# Fitting a helical minibinder to a Type 11 methyltransferase

The site on this Type 11 methyltransferase is a helical surface where leucine, methionine and phenylalanine lie close to arginine and histidine. A partner must displace water from the nonpolar groups without leaving their polar neighbours buried and unpaired.

Target sequence: MMKALLLRMFGRPQGALGRLGGHIMARTNAELGVWTSGVLELAPTDRVLEIGFGPGVIVAHMSKLVPAGRVSGIDASPVMVEQARVRNSAAIRSGRVELKQGVAASLPFDDGAFDKVLAINSMQVWPDAMAGLREIRRVMKPGARIALGFTPYSGRSKAGLSETLAAAAFTDARTVDHAAKGFCVLATKPQDG

Starting binder, 63 residues in three helices: MSNREEAIEKFYEFLEAVKNGDMKAVEKYAEQTYNLGEKVMVEQGFEEEDDLYDELAEIVAAQ

Backbone model:
């Protein structure tokens, strides 16, 4: 019961408790994100997008794995964008990382820009999940892969996620489990889509 | 004692305050933990800050 109380307390954006909680909650997502980036099997030349990048820990991790590629990110929180830009400042100056404020339903990127897309504990907070998935598919290359990760305390079950991705015209949607950290749903944009 | 070690110590005091329902102590120790984390970032950099908050997150997960 202590864990649930702590998570509720940290979810309140007030005072020192909210500031401390913001850091802790962002880091509990990052561990799953590192694992999920492994499930995506990043290639050194990949162009990768993270939706809801928080303080930029996963962005930093992925930028090291794609030294001939690029990592782009979008987050709705101006506080998170600021923190992530500071964290990734060298990679931003060199052009390897690009971080923008925005929402999943209106991505400021061209059609077919990305080889891989990752979102951790993000889809459940989008106002319109289907609009977000359609925009994500638009910016993905044909044959590109997406992984949506969820921690055990996200409140999100596996139920309906594959169907939701199929409704958004993704193929081969399937769950990949991590025994302790949660799960992700992996899917592909069709080659002829 | 390093800023990282002190931050972890204050975080355990924060947890004890939560267990005891002492909301004044909860706020105090949350603030002290946060301030020490900021010192870690400013003085030692993001890698040390990541290590600290990764550990605090693991402590929460074990509750």
């Amino acid at each position: 019961m202590m864990k649930a109380l702590l998570l509720r307390m940290f979810g309140r954006p007030q005072g020192a408790l909210g500031r401390l909680g913001g850091h802790i909650m962002a880091r509990t997502n990052a561990e799953l994100g590192v694992w999920t980036s492994g499930v995506l099997e990043l290639a050194p030349t990949d162009r990768v997008l993270e939706i809801g990048f928080g303080p930029g820990v996963i962005v930093a991790h992925m930028s090291k794995l794609v030294p001939a590629g690029r990592v782009s990110g979008i987050d709705a929180s101006p506080v998170m964008v600021e923190q992530a830009r500071v964290r990734n400042s060298a990679a931003i100056r060199s052009g390897r990382v690009e971080l923008k404020q925005g929402v999943a339903a209106s991505l400021p990127f061209d059609d077919g820009a990305f080889d891989k897309v990752l979102a951790i504990n993000s889809m459940q907070v989008w106002p319109d999940a289907m609009a977000g998935l359609r925009e994500i598919r638009r910016v993905m290359k044909p044959g590109a892969r997406i992984a949506l990760g969820f921690t055990p305390y996200s409140g999100r079950s596996k139920a309906g996620l594959s169907e939701t991705l199929a409704a958004a015209a993704f193929t081969d949607a399937r769950t990949v489990d991590h025994a302790a950290k949660g799960f992700c749903v992996l899917a592909t944009k069709p080659q002829d889509g | 004692m390093s800023n990282r070690e002190e931050a972890i110590e204050k975080f355990y005091e924060f947890l004890e305050a939560v267990k005891n329902g002492d909301m004044k102590a909860v706020e105090k120790y949350a603030e002290q933990t946060y301030n020490l984390g900021e010192k870690v970032m400013v003085e030692q950099g993001f890698e040390e800050e990541d290590d600290l908050y990764d550990e605090l997150a693991e402590i929460v997960a074990a509750q």

All structures here are predicted, and every binding outcome is computed from them rather than measured. Each round changes the binder that has fared best so far, called the current lead.

## Round 1

Helix 2 takes A to M at position 30 and E to V at position 31, and helix 3 takes V to Y at position 60. The variant is predicted to bind far worse. The original residues meet target L17, A16 and L6, respectively. Tyrosine may be too bulky near L6, but no reliable complex emerges to show this.

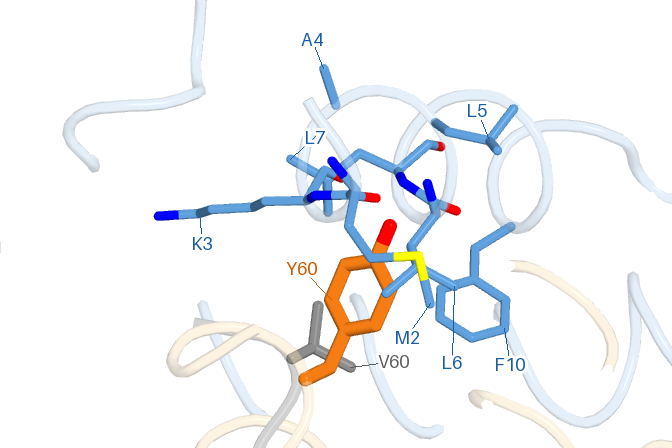
V to Y at position 60, overlaid on the earlier pose, with the old side chain gray, the new orange, and target residues including L6 and F10 blue. Throughout, dashed lines are the polar contacts of just the one model drawn; the text goes by what most predictions agree on, which may be fewer bonds.

## Round 2

With L to F at position 15 and D to E at position 50, predicted binding is far worse. In helix 1, binder L15 rests against target M2 and L6; in helix 3, D50 forms salt bridges with target R27 and R87. Both replacements keep their chemical class, which suggests a problem of shape or reach, though their placement is uncertain.

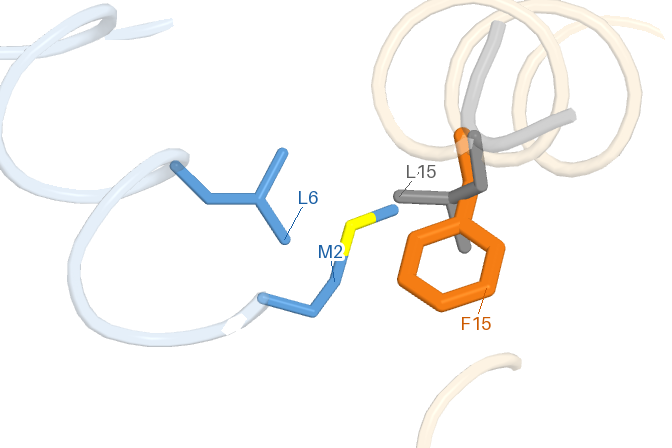
L to F at position 15, overlaid on the earlier pose beside target M2 and L6.

## Round 3

E to M at position 31 accompanies Y to H at position 53, and the pair is predicted to bind far worse. Binder Y53, in helix 3, lies against target H23 and R27. Histidine's smaller ring may cover them less well, but the variant cannot be placed reliably.

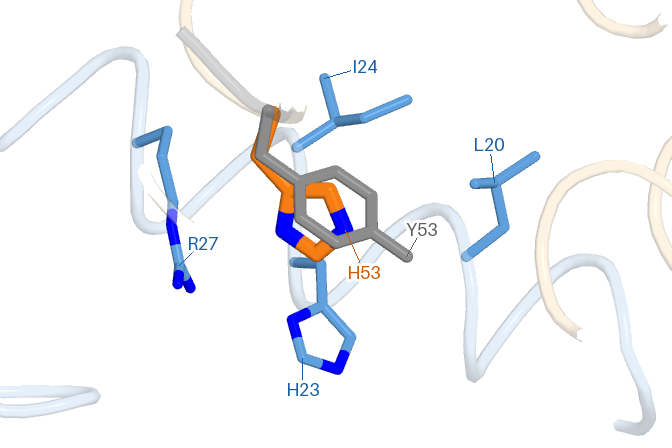
Y to H at position 53, overlaid on the earlier pose near target H23 and R27.

## Round 4

The changes are F to Y at position 14, Y to W at position 34 and F to W at position 46. Modelled binding is far worse. Binder F14 originally meets target L6, F10 and L17; Y34 meets target R19, L20 and H23; F46 meets target V86 and R87. Any enlarged side chain might cause crowding, although the new arrangement is unresolved.

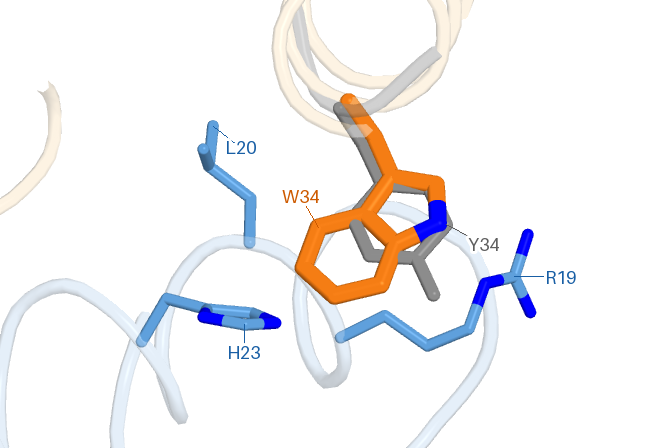
Y to W at position 34, overlaid on the earlier pose against target R19, L20 and H23.

## Round 5

A variant with F to Y at position 11 and D to E at position 54 is predicted to bind far worse. Binder F11 sits among target F10, L20 and I24, while D54 grazes target R27. Burying a hydroxyl among nonpolar groups could be costly, though no dependable model confirms this.

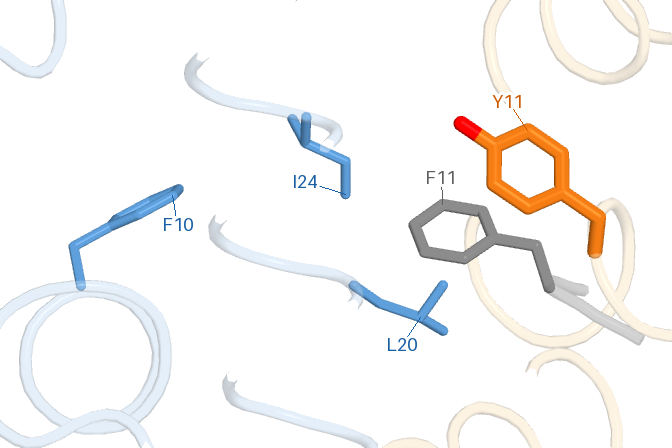
F to Y at position 11, among target F10, L20 and I24.

## Round 6

Helix 3 receives L to E at position 56 and A to I at position 61. The result is predicted to bind far worse. Binder L56 leans on target I24, and A61 only brushes target K3. The new contacts are unknown, but a carboxylate beside isoleucine would plausibly lose hydration without gaining a partner.

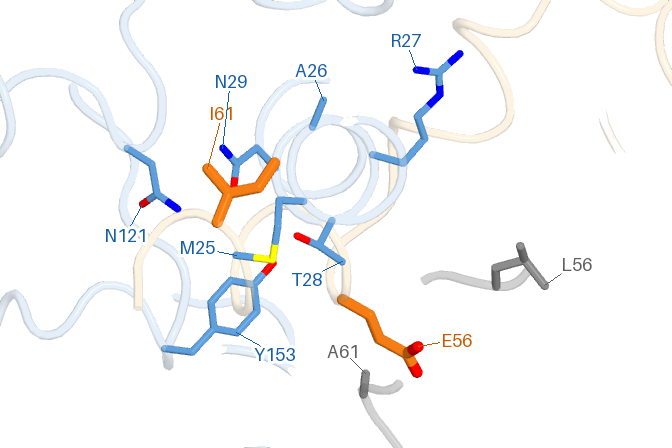
L to E at position 56 and A to I at position 61, overlaid on the earlier pose near target R27, T28 and Y153.

## Round 7

This round combines F to L at position 14, E to F at position 31 and F to L at position 46, and predicted binding is far worse. The binder gives up aromatic rings beside target F10 and R87, and a charge beside target A16. Reduced packing may contribute, but the bound geometry is too uncertain to tell.

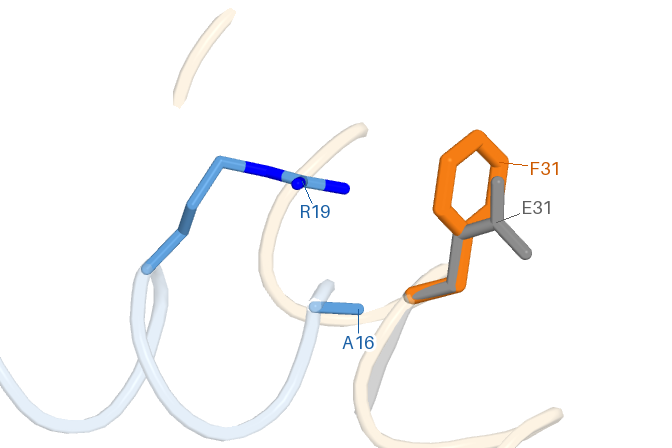
E to F at position 31, overlaid on the earlier pose by target A16 and R19.

## Round 8

After A to R at position 30 and D to L at position 54, the binder is expected to bind far worse. Its A30 adjoins target L17, and its D54 skims target R27. Both changes make the binder more positive, which may suit an arginine-bearing site poorly; no trustworthy complex is available to check.

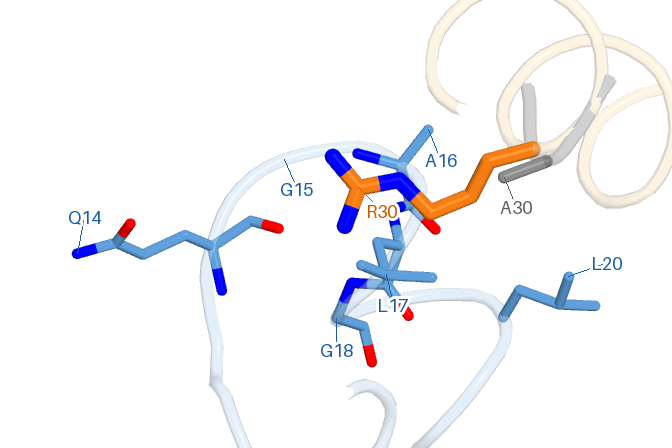
A to R at position 30, overlaid on the earlier pose near target A16, L17 and L20.

## Round 9

T to M at position 33, D to H at position 50 and A to I at position 57 together give far worse predicted binding. Binder T33 contacts target L20, and A57 lies at the fringe of target I24, R27 and T28. Although the variant's placement is unclear, a mostly neutral histidine is unlikely to preserve the salt bridges of binder D50.

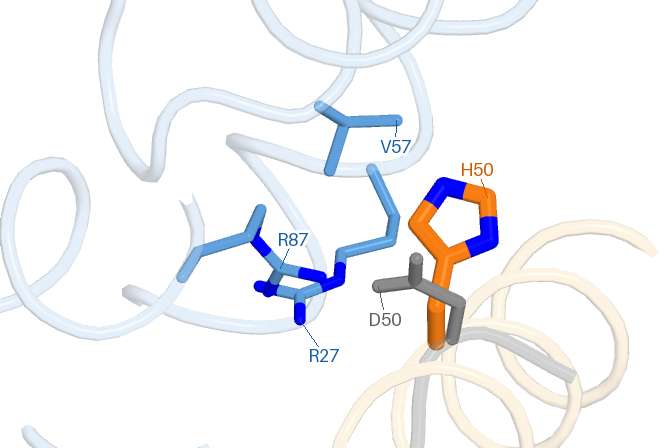
D to H at position 50, overlaid on the earlier pose with target R27 and R87.

## Round 10

The binder takes L to W at position 15, A to L at position 30, Y to W at position 34 and Q to L at position 63. It is predicted to bind far worse. Its original L15 and terminal Q63 both contact target M2 and L6. Tryptophan at 34 recurs from round 4, making it a suspect, but no reliable structure singles it out. The starting design remains the current lead.

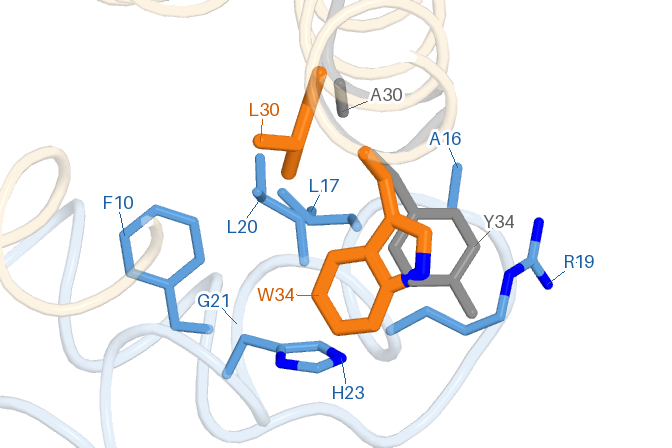
Y to W at position 34 and A to L at position 30, overlaid on the earlier pose along target L17, R19, L20 and H23.

## Round 11

The changes are A to D at position 30, E to F at position 31 and F to K at position 46. Predicted binding is worse. The binder adopts a different pose, with its D30 hydrogen-bonding to the backbone of target A16 and L17, and its F31 against target Q14 and G15. Binder K46 loses the packing on target V86 and R87 and approaches target R19, where repulsion may offset the new bonds.

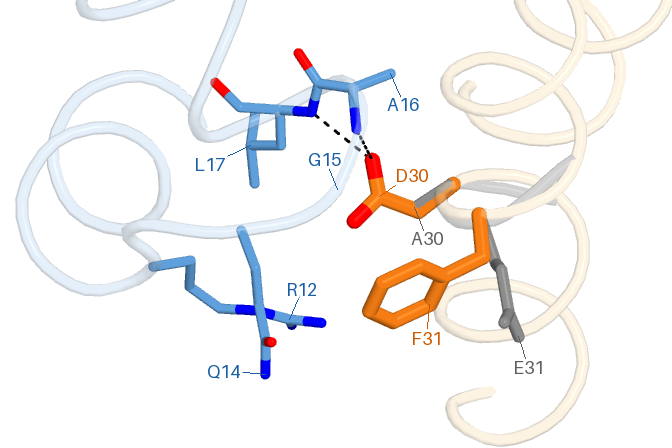
A to D at position 30 and E to F at position 31 near target Q14 through L17, with the old binder overlaid on the new pose.

## Round 12

V to L at position 18 comes with E to S at position 49, and this design is predicted to bind better. In helix 1, L18 meets the same target residues as valine did, M2, L5, L6 and M9, perhaps filling the space more fully. Binder S49 gives up glutamate's marginal contacts. Elsewhere, binder D50 gains packing against target R27, and V60 against target F10. Neither change is tested alone, and both pass into the current lead.

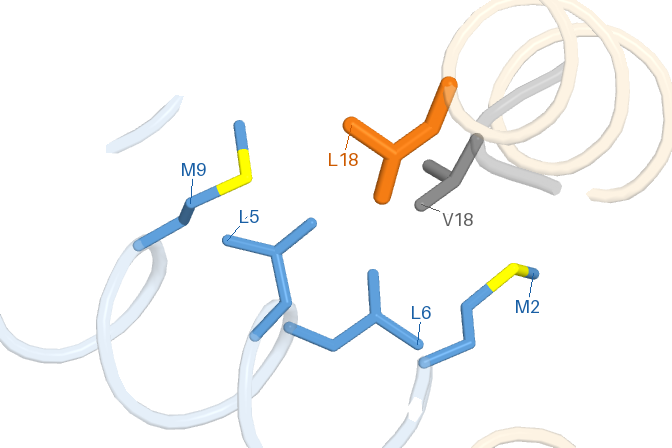
V to L at position 18, among target M2, L5, L6 and M9.

## Round 13

With E to R at position 38 and Y to T at position 53, modelled binding becomes far worse. Binder E38 lightly touches target H23, while Y53 covers target H23 and R27. The new geometry is uncertain, but as in round 3, losing tyrosine's broad ring is a plausible cause.

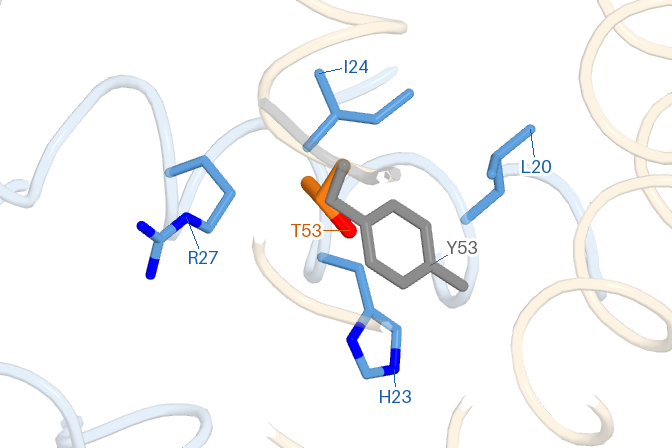
Y to T at position 53, overlaid on the earlier pose beside target H23 and R27.

## Round 14

F to M at position 14 and V to A at position 26 leave predicted binding about the same. Binder M14 keeps target L17 but trades L6 and F10 for M9, while the faint contact at position 26 moves from target M9 to L17. Binder F11 and L15 lose packing, whereas L18 reaches target L17 and E27 bonds to the backbone of target A16. Gains and losses appear to cancel, and neither change is kept.

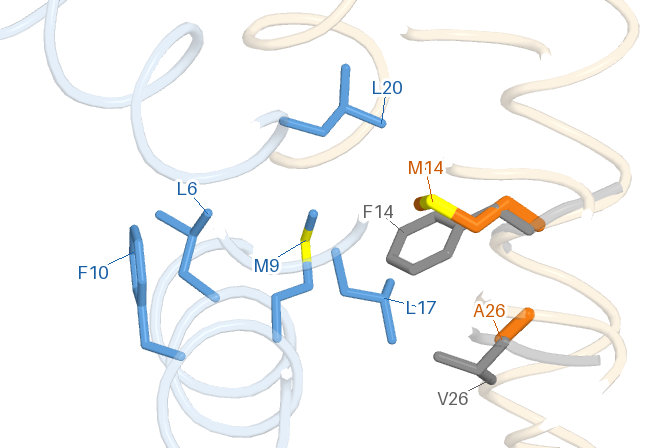
F to M at position 14 and V to A at position 26, near target M9, F10 and L17.

## Round 15

This variant carries A to E at position 30, M to R at position 41 and A to W at position 61. It is predicted to bind better. Binder E30 keeps target L17, adds packing and a hydrogen bond to the backbone at target L20, and forms a salt bridge with target R19. Its combination of reach and negative charge may distinguish it from earlier replacements there.

Binder W61 retains a backbone hydrogen bond to target K3 and now spreads across target K3, L7, T28 and Y153. Binder R41 remains peripheral, while Y34 gains a hydrogen bond to target Q83. All three changes are kept, their separate contributions unknown.

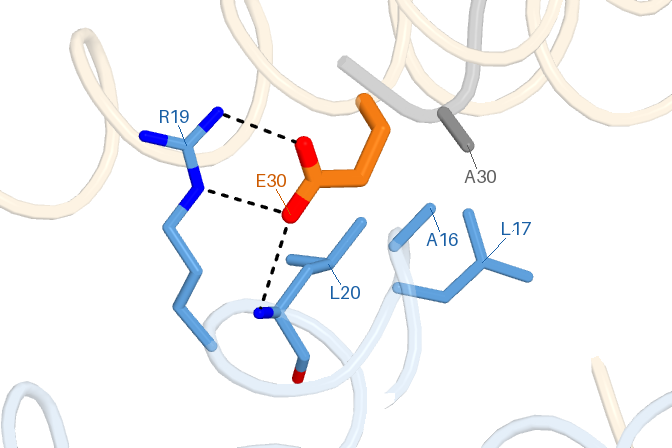
A to E at position 30, beside target L17, R19 and L20.

## Round 16

F to I at position 11, M to Q at position 23, E to A at position 48 and V to L at position 60 yield better predicted binding. Binder L60 reaches target I24 as well as L6, whereas I11 surrenders phenylalanine's packing and only grazes target L20. Binder A57 now meets target I24 as L56 eases away, and W61 gains target F10, suggesting that helix 3 takes over the vacated surface. Positions 23 and 48 make no lasting target contact, so any contribution is unexplained. All four changes enter the current lead.

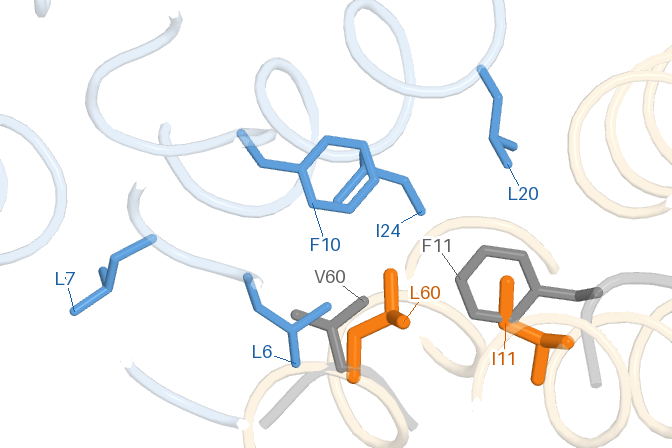
V to L at position 60 and F to I at position 11, around target L6, F10, L20 and I24.

## Round 17

Given L to M at position 15, E to Q at position 38 and L to R at position 56, the binder is predicted to bind far worse. In the current lead, L15 contacts target L6, while E38 and L56 merely brush target H23 and I24, respectively. As in round 6, charge at 56 might disturb a nonpolar region or the binder's own fold, but no credible complex settles the question.

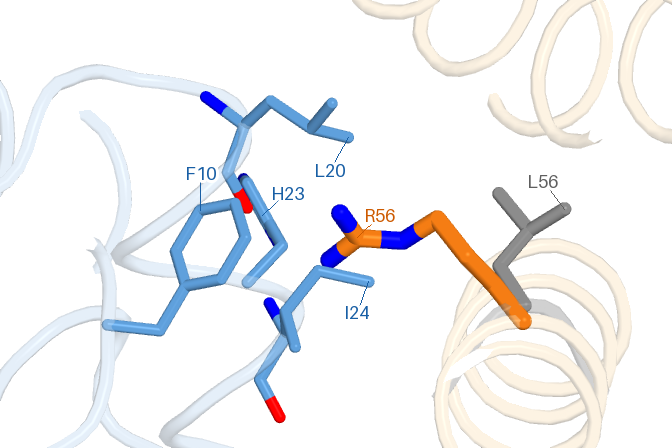
L to R at position 56, overlaid on the earlier pose near target H23 and I24.

## What the target asks of a binder

The best design comes from round 16, includes the changes of rounds 12 and 15, and is predicted to bind far better than the start, with a confidently modelled interface.

Final sequence: MSNREEAIEKIYEFLEALKNGDQKAVEKYEEQTYNLGEKVRVEQGFEASDDLYDELAEILWAQ

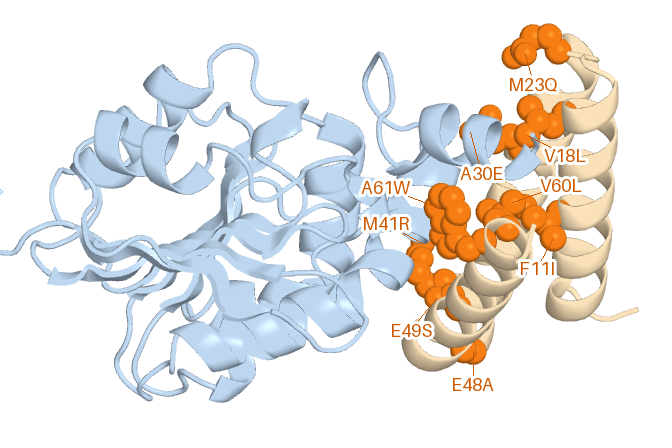
The final complex, with the target pale blue, the binder pale orange and side chains that differ from the start as orange spheres.

The predictions favor nonpolar cover for the target's first helix and I24, supplied by binder F14, L15, L18, A57 and L60. A broad tryptophan at 61 extends that cover to target Y153 and hydrogen-bonds to target T28. Along the polar side, they favor aromatic rings at binder 34, 46 and 53, and aspartates at 50 and 54 paired with target R27, the former also with R87. Glutamate suits position 30, though the final model shows only its packing on target L20.

The predictions disfavor variants with charge at 56, smaller residues at 53, tryptophan at 34, tyrosine at 11, 14 or 60, or replacements for binder L15, E31, F46, D50 or D54. Because every change is tested alongside others, these cautions remain inferences.